# Substitutions in a nanobody designed against a DUF5405 protein

The target was a DUF5405 domain-containing protein from Bacillales, possibly a single domain of it.

Target sequence: MKVLIEDNLYLESDEKQFVIKKYSGKVDRDGKEQFQPKGYFSSIEGALNHLVKMKIKESTASTLSELVRDIQEIKAWISREIGV

Starting nanobody (VHH): QVQLVESGGGVVQPGRSLRLSCAASGSIFSIIRTGWYRQAPGKQRELVASIPSYLSRGNYADSVKGRFTISRDNSKNTMYLQMNSLKPEDTAVYYCYAHVRLSGNIFDATTDKYWGQGTQVTVSS

Modelled complex:
Amino acid sequence: MKVLIEDNLYLESDEKQFVIKKYSGKVDRDGKEQFQPKGYFSSIEGALNHLVKMKIKESTASTLSELVRDIQEIKAWISREIGV
Amino acid sequence: QVQLVESGGGVVQPGRSLRLSCAASGSIFSIIRTGWYRQAPGKQRELVASIPSYLSRGNYADSVKGRFTISRDNSKNTMYLQMNSLKPEDTAVYYCYAHVRLSGNIFDATTDKYWGQGTQVTVSS
């Protein structure tokens, strides 16, 4: 499973785990796409909860009101657009 | 086959305002992130403002915070940059940028990145 979240950020899975990966856009000399793992999870719910936390930490809000609005918009996005 | 077209650049006096527009055309399923970059003579291209599809609030370079506002009109596939209180150091070619999703299938990871041709903004007395 490989699902685009946004930009170069993907949710991937194998038979054992879920992984959030950020691809750099570079390939190594073997032609393999380079990525930075952002977390490993035993469930999709754990991965999605971590994704929410990642996006909250990236917020540039400068007031509590802005932060609360960003959190609400991030949670709505994860619930609706990614299909939770 | 996606094209971005900027407009609204020009020559203005310091302290005045300009509004840049970026219209997207072509086959786009959805926009992931859009923004504005600028490049002054002899300098590297720098981020001015960006906005992801999931937030209503934009992110700005420190040099433009409080003066510039990014917005979008999804019904027209158009993005705007309102530039107030312009300074000579804002003189640059301004480029719009879009990272777009080309397919509605969430298991199809096909995306692409597009740049406009640029519009000149000159702030001079």
């Amino acid at each position: 499973m490989k699902v685009l979240i946004e930009d170069n950020l993907y949710l991937e899975s194998d038979e054992k785990q879920f992984v959030i990966k950020k691809y750099s856009g570079k390939v190594d000399r073997d032609g393999k796409e380079q990525f930075q793992p952002k977390g490993y999870f035993s469930s999709i719910e754990g991965a999605l909860n971590h994704l929410v936390k990642m996006k909250i930490k990236e917020s540039t809000a400068s007031t509590l009101s802005e932060l609360v609005r960003d959190i609400q918009e991030i949670k709505a996005w994860i619930s609706r657009e990614i299909g939770v | 086959q996606v094209q971005l077209v900027e407009s609204g650049g020009g020559v203005v006096q310091p302290g005045r305002s300009l509004r840049l527009s970026c219209a997207a055309s072509g086959s786009i399923f959805s926009i992931i992130r859009t923004g504005w970059y600028r490049q002054a003579p002899g300098k590297q291209r720098e981020l001015v403002a960006s906005i992801p599809s999931y937030l209503s609030r934009g992110n700005y370079a420190d040099s433009v915070k409080g003066r510039f506002t990014i917005s979008r009109d999804n019904s027209k596939n158009t993005m705007y940059l309102q530039m107030n209180s312009l300074k000579p150091e804002d003189t640059a070619v301004y480029y719009c940028y879009a990272h777009v999703r080309l397919s509605g299938n969430i298991f199809d990871a096909t995306t692409d990145k597009y740049w406009g041709q640029g519009t000149q903004v000159t702030v001079s007395s």

The site spanned two surfaces. The nanobody's CDR2 lay against a helical face bearing target E66, D70, E73, I74 and W77, while CDR1 and CDR3 met the N-terminal strands and the D7 loop. Numbering is sequential along each chain and follows no antibody scheme.

All structures and outcomes here are computational predictions, untested by experiment. Each round was compared with the parent, the best design up to that point. Substituted positions always belong to the binder.

## Round 1: I32→S/I106→R/F107→V

I32 in CDR1 rested on target E6. In CDR3, I106 grazed target V3 and L4, and F107 lay against V3. The variant ranked better and became the parent.

S32 hydrogen-bonded to target D7, while V107 only brushed the strand. R106 packed on target V3, paired its backbone with L4, hydrogen-bonded to the L4 and I5 backbone, and formed a salt bridge with E81. Linking strand and helix plausibly helped, although no substitution was isolated.

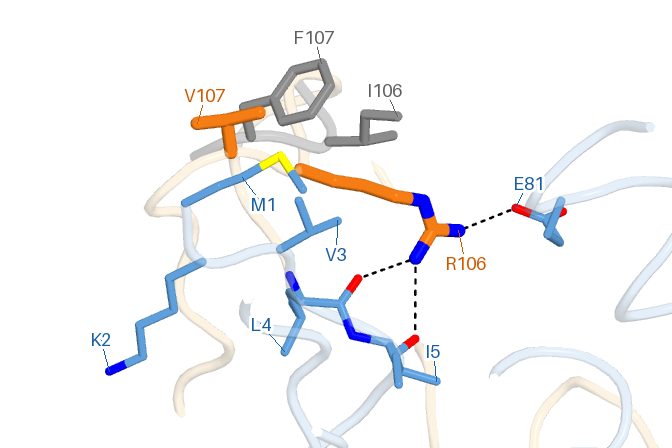
I106→R/F107→V beside target V3, L4, I5 and E81, with old side chains gray, new ones orange and target residues blue. Only one of the repeated predictions is pictured each time, with dashes for its possible hydrogen bonds; a bond that most other predictions lack is treated as absent in the text.

## Round 2: N59→D

N59 in CDR2 packed against target T60. Aspartate was predicted to be beneficial and was carried forward.

D59 kept that contact, and binder R33 no longer sat near the like-charged target K55. Relief of this repulsion may have contributed, but the local contacts did not explain the gain.

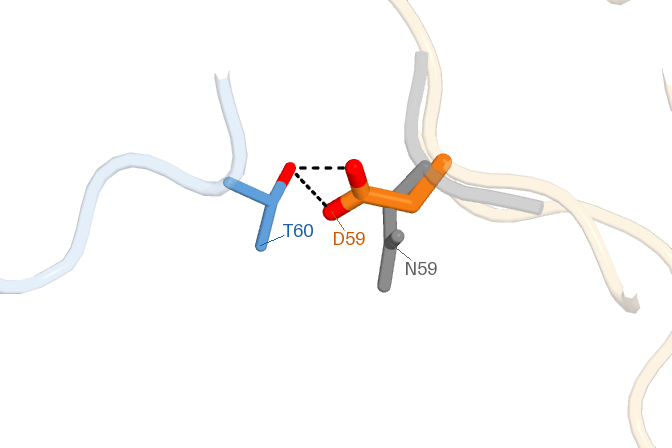
N59→D beside target T60.

## Round 3: S32→N/R33→K/L55→R

S32 and R33 held target D7 by a hydrogen bond and a salt bridge, and L55 lay against target D70. The modelled interaction got weaker, so the parent stayed.

Neither N32 nor K33 kept a steady contact, and R55 packed on D70 without forming a salt bridge. Binder S56 also lost a hydrogen bond to target R69. These losses may have outweighed new bonds from binder S53 and Y54 to target E6 and E58.

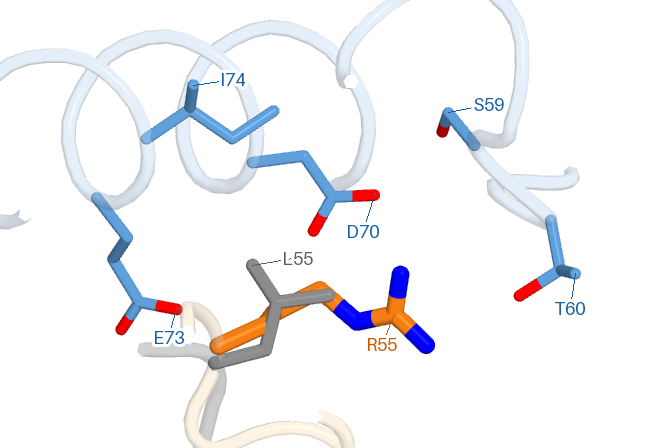
L55→R near target D70, E73 and I74.

## Round 4: D59→Y/R106→D/D108→F

D59 touched target T60, R106 bonded along the first strand and to E81, and D108 paired backbones with target K2. This combination ranked far worse and was dropped.

Y59 still met T60, but D106 merely grazed target Y10 and F108 lay on E33. Loss of the strand pairing was a likely cause, though individual effects could not be separated.

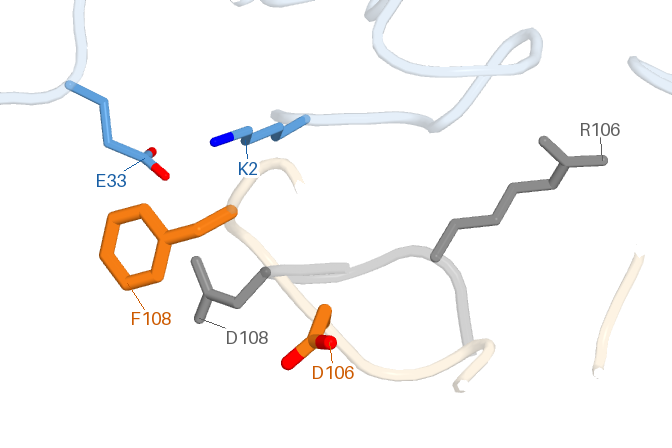
R106→D/D108→F with target K2 and E33, the old binder overlaid on the new pose.

## Round 5: R106→L

R106 packed on target V3 and hydrogen-bonded to L4, I5 and E81. Leucine alone was predicted to be deleterious and was not kept.

L106 rested on target Y10 instead, and even the backbone pairing with L4 disappeared. Arginine's long, hydrogen-donating side chain probably held the loop along the strand, which neither leucine nor aspartate could do.

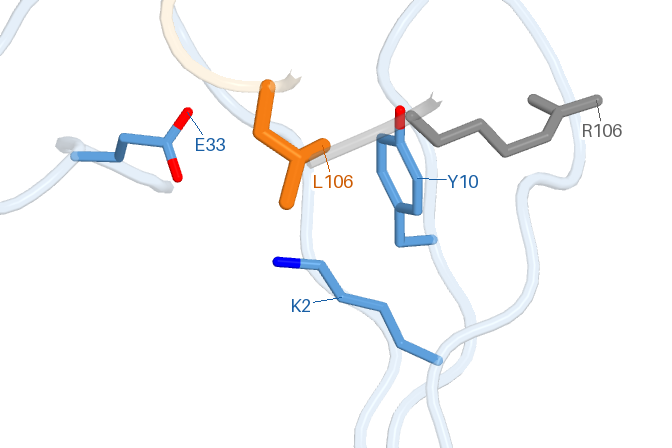
R106→L with target K2, Y10 and E33, the old binder overlaid on the new pose.

## Round 6: S56→Y

S56 in CDR2 hydrogen-bonded to target R69 and E73, also engaging E73 through its backbone. With tyrosine, the design ranked far worse and was discarded.

The variant could not be placed reliably on the target. A bulky ring may not fit where serine's small hydroxyl approached the helix.

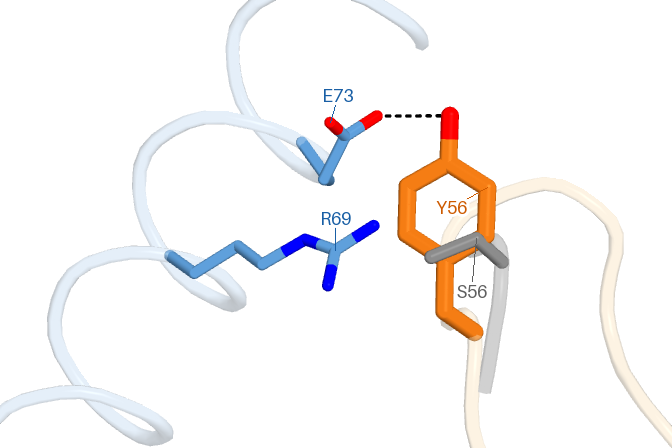
S56→Y near target R69 and E73.

## Round 7: R57→H

R57 in CDR2 formed a salt bridge with target D70, hydrogen-bonded to T60 and lay across A61 and E66. The modelled interaction became much weaker, and arginine was retained.

No dependable binding mode emerged. Histidine is shorter and mostly neutral, so it probably could not span this acidic patch.

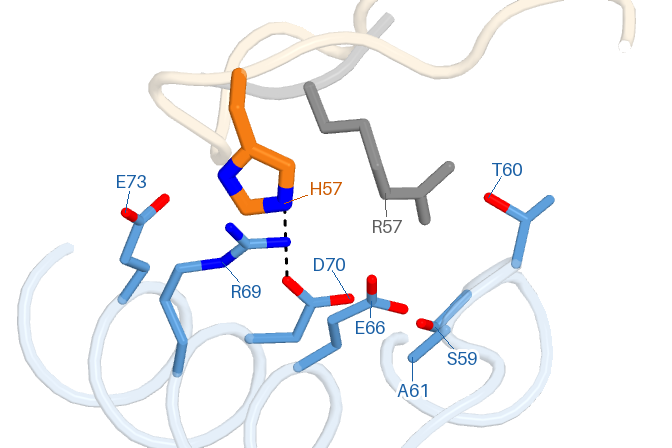
R57→H near target T60, A61, E66 and D70.

## Round 8: S56→R/D59→E/T110→A

S56 bonded to target R69 and E73, D59 touched T60, and T110 skimmed L4 and Y10. Together the substitutions were predicted to be strongly deleterious, and none was kept.

E59 and A110 preserved the earlier contacts. R56 packed on E73 and kept the backbone bond, but lost serine's side-chain bonds and gained no salt bridge. Position 56 was therefore the likeliest, though unproven, cause.

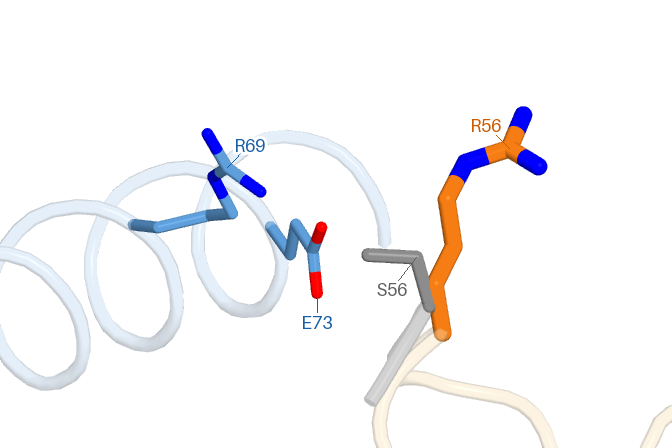
S56→R near target R69 and E73.

## Round 9: S56→P

Proline replaced the serine bonded to target R69 and E73. The result ranked far below the parent and was set aside.

P56 only packed on target D70, and binder R106 lost its backbone pairing with L4, despite new CDR1 contacts with target E58, W77 and E81. Proline lacks both a hydroxyl and a backbone NH. With the tyrosine and arginine variants, this suggested a need for a small hydrogen-bonding residue.

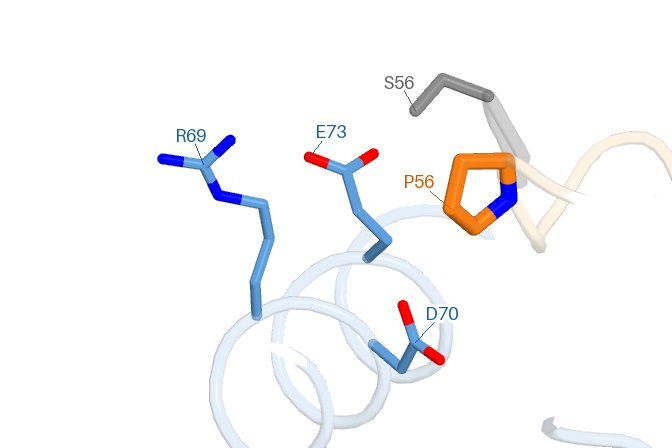
S56→P near target R69, D70 and E73.

## Round 10: R57→A

This substitution truncated the arginine spanning target T60, A61, E66 and D70. A much weaker interaction was modelled, leaving the parent in place.

A57 scarcely reached T60, and neighbouring S56 lost its bonds to target R69 and E73. New bonds to target E58, W77 and E81 did not compensate. R57 thus appeared to position the surrounding loop as well.

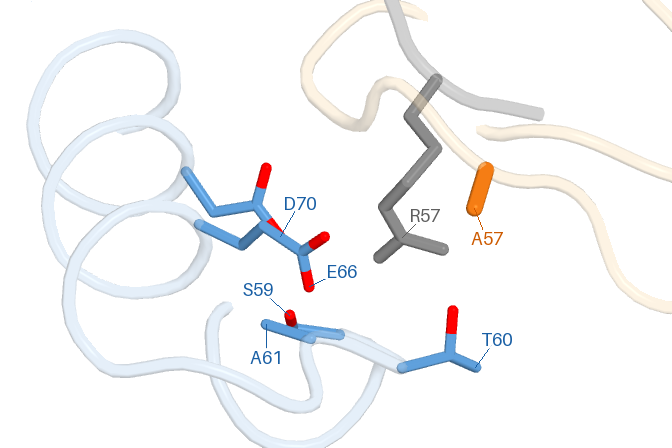
R57→A near target T60, E66 and D70.

## Round 11: T111→E

T111 in CDR3 packed on target D7 and hydrogen-bonded to its backbone. Glutamate ranked better, giving a new parent.

E111 kept that bond and extended its packing to target L4 and E6. Binder K113 gained a salt bridge with D7, while S32 and H99 released it. The broader packing and new bridge apparently outweighed those losses and the nearness of E111 to D7's negative charge.

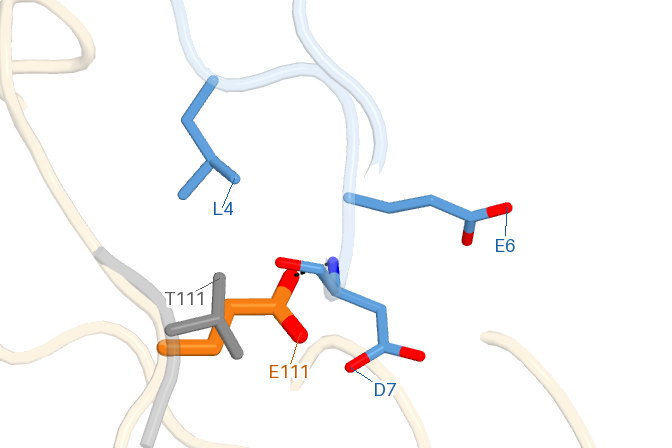
T111→E beside target L4, E6 and D7.

## Round 12: Y54→I/L55→N/D108→Y

Y54 lay on target I74 and W77, L55 on D70, and D108 paired with the K2 backbone. The predicted effect was strongly deleterious, so the variant was dropped.

Its placement was too uncertain to assign contacts. Removing the aromatic ring from a hydrophobic patch may have mattered, but the other substitutions could also have contributed.

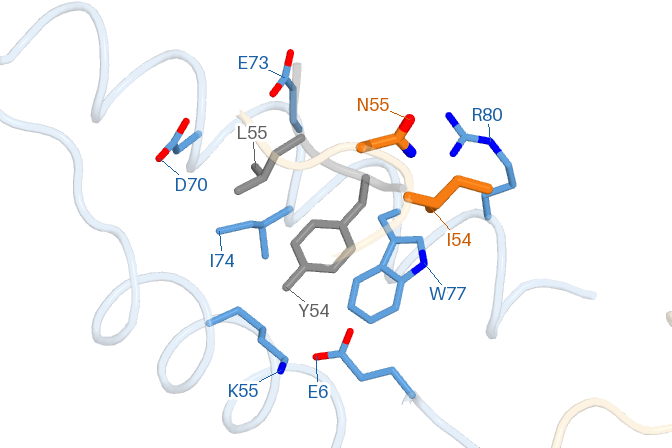
Y54→I/L55→N near target D70, I74 and W77, the variant overlaid on the parent's pose.

## Round 13: D112→Y

D112 in CDR3 had no persistent target contact. The tyrosine variant ranked far worse and was not adopted.

Y112 made no steady contact either, yet binder R106 lost its bonds to target L4, and R57 its bond to S59. Direct contacts did not explain this; aspartate may have supported the shape of CDR3.

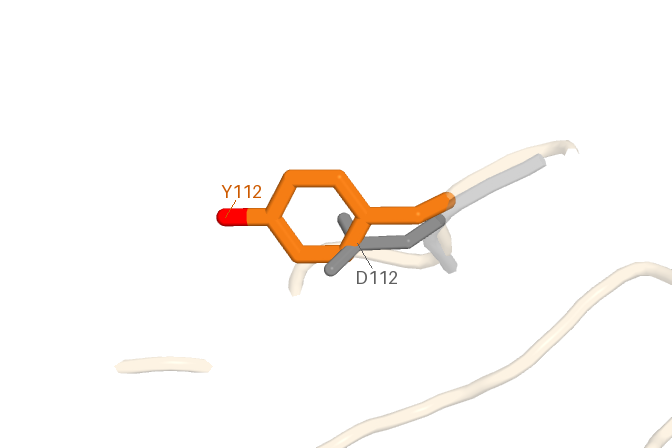
D112→Y, the old binder overlaid on the new pose, with no target residue close enough to draw.

## Round 14: E111→H

E111 packed on target L4, E6 and D7 and bonded to the D7 backbone, close to that residue's like charge. Histidine made the modelled interaction much weaker, and glutamate stayed.

H111 kept the packing and the bond, and binder S32 and H99 returned to D7, but the K113 salt bridge vanished. That bridge was also absent with threonine, suggesting that glutamate helped by positioning K113.

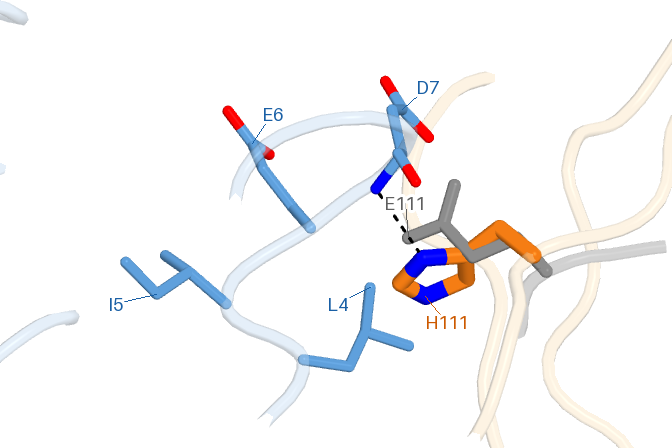
E111→H beside target L4, E6 and D7.

## Round 15: R57→L

In this parent, R57 bonded to target S59 and T60, packed on A61 and E66, and paired with the charge of D70. Leucine was predicted to be highly deleterious and was rejected.

The complex had no reliable arrangement. Together with histidine and alanine, this implied that the position needed arginine's reach, charge and hydrogen bonding.

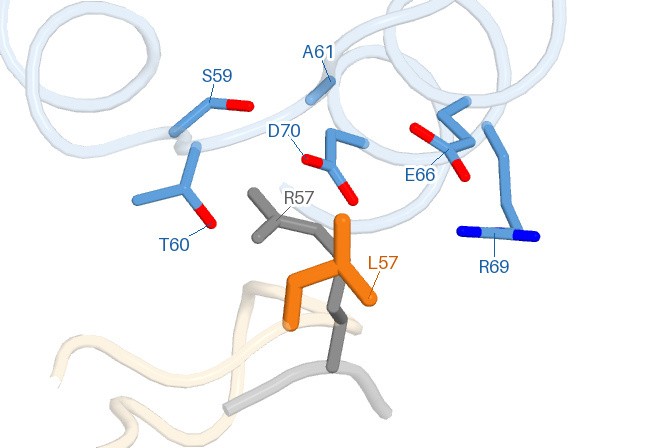
R57→L near target S59, T60, E66 and D70.

## Round 16: Y54→K

Y54 covered target I74 and W77. The lysine variant ranked far worse, and the parent was retained.

No trustworthy placement was obtained. As with the isoleucine-containing variant, the loss of a broad aromatic surface was a plausible reason.

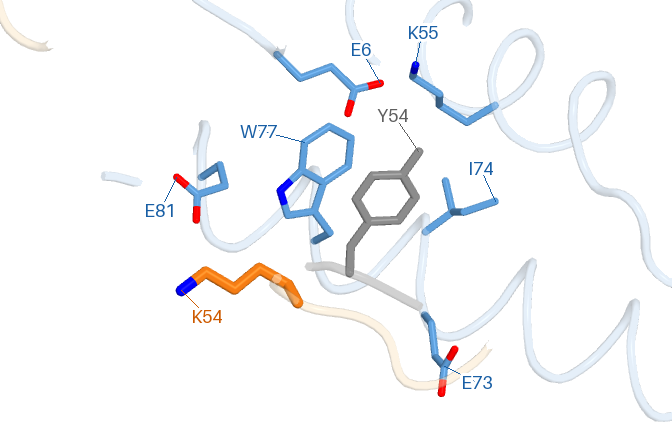
Y54→K near target I74 and W77, the variant overlaid on the parent's pose.

## Final design

The best design came from round 11 and carried I32→S/N59→D/I106→R/F107→V/T111→E. It ranked far better than the start, with moderate confidence in its predicted interface.

Final sequence: QVQLVESGGGVVQPGRSLRLSCAASGSIFSISRTGWYRQAPGKQRELVASIPSYLSRGDYADSVKGRFTISRDNSKNTMYLQMNSLKPEDTAVYYCYAHVRLSGNRVDATEDKYWGQGTQVTVSS

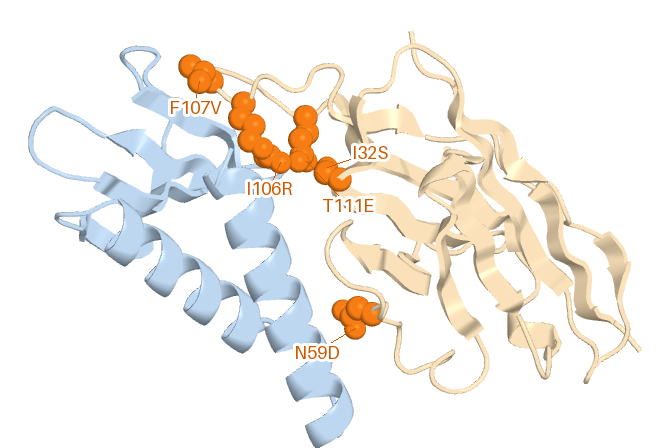
The final complex, with the target pale blue, the binder pale orange and side chains differing from the start as orange spheres.

## What the target wants from a binder

On the helical face, the predictions favor an aromatic residue at binder position 54 over target I74 and W77, a small hydroxyl at 56 for E73, arginine at 57 for D70 and the adjacent loop, and aspartate over asparagine at 59.

Along the first strand, they favor backbone pairing from binder positions 106 and 108, with arginine at 106 also reaching target E81. Glutamate at 111 is preferred, with binder K113 bridging to target D7.

They argue against bulk or proline at 56, shorter uncharged residues at 57 or 106, lysine at 54 and histidine at 111. Even a position without direct contact may need preserving, as D112 suggested.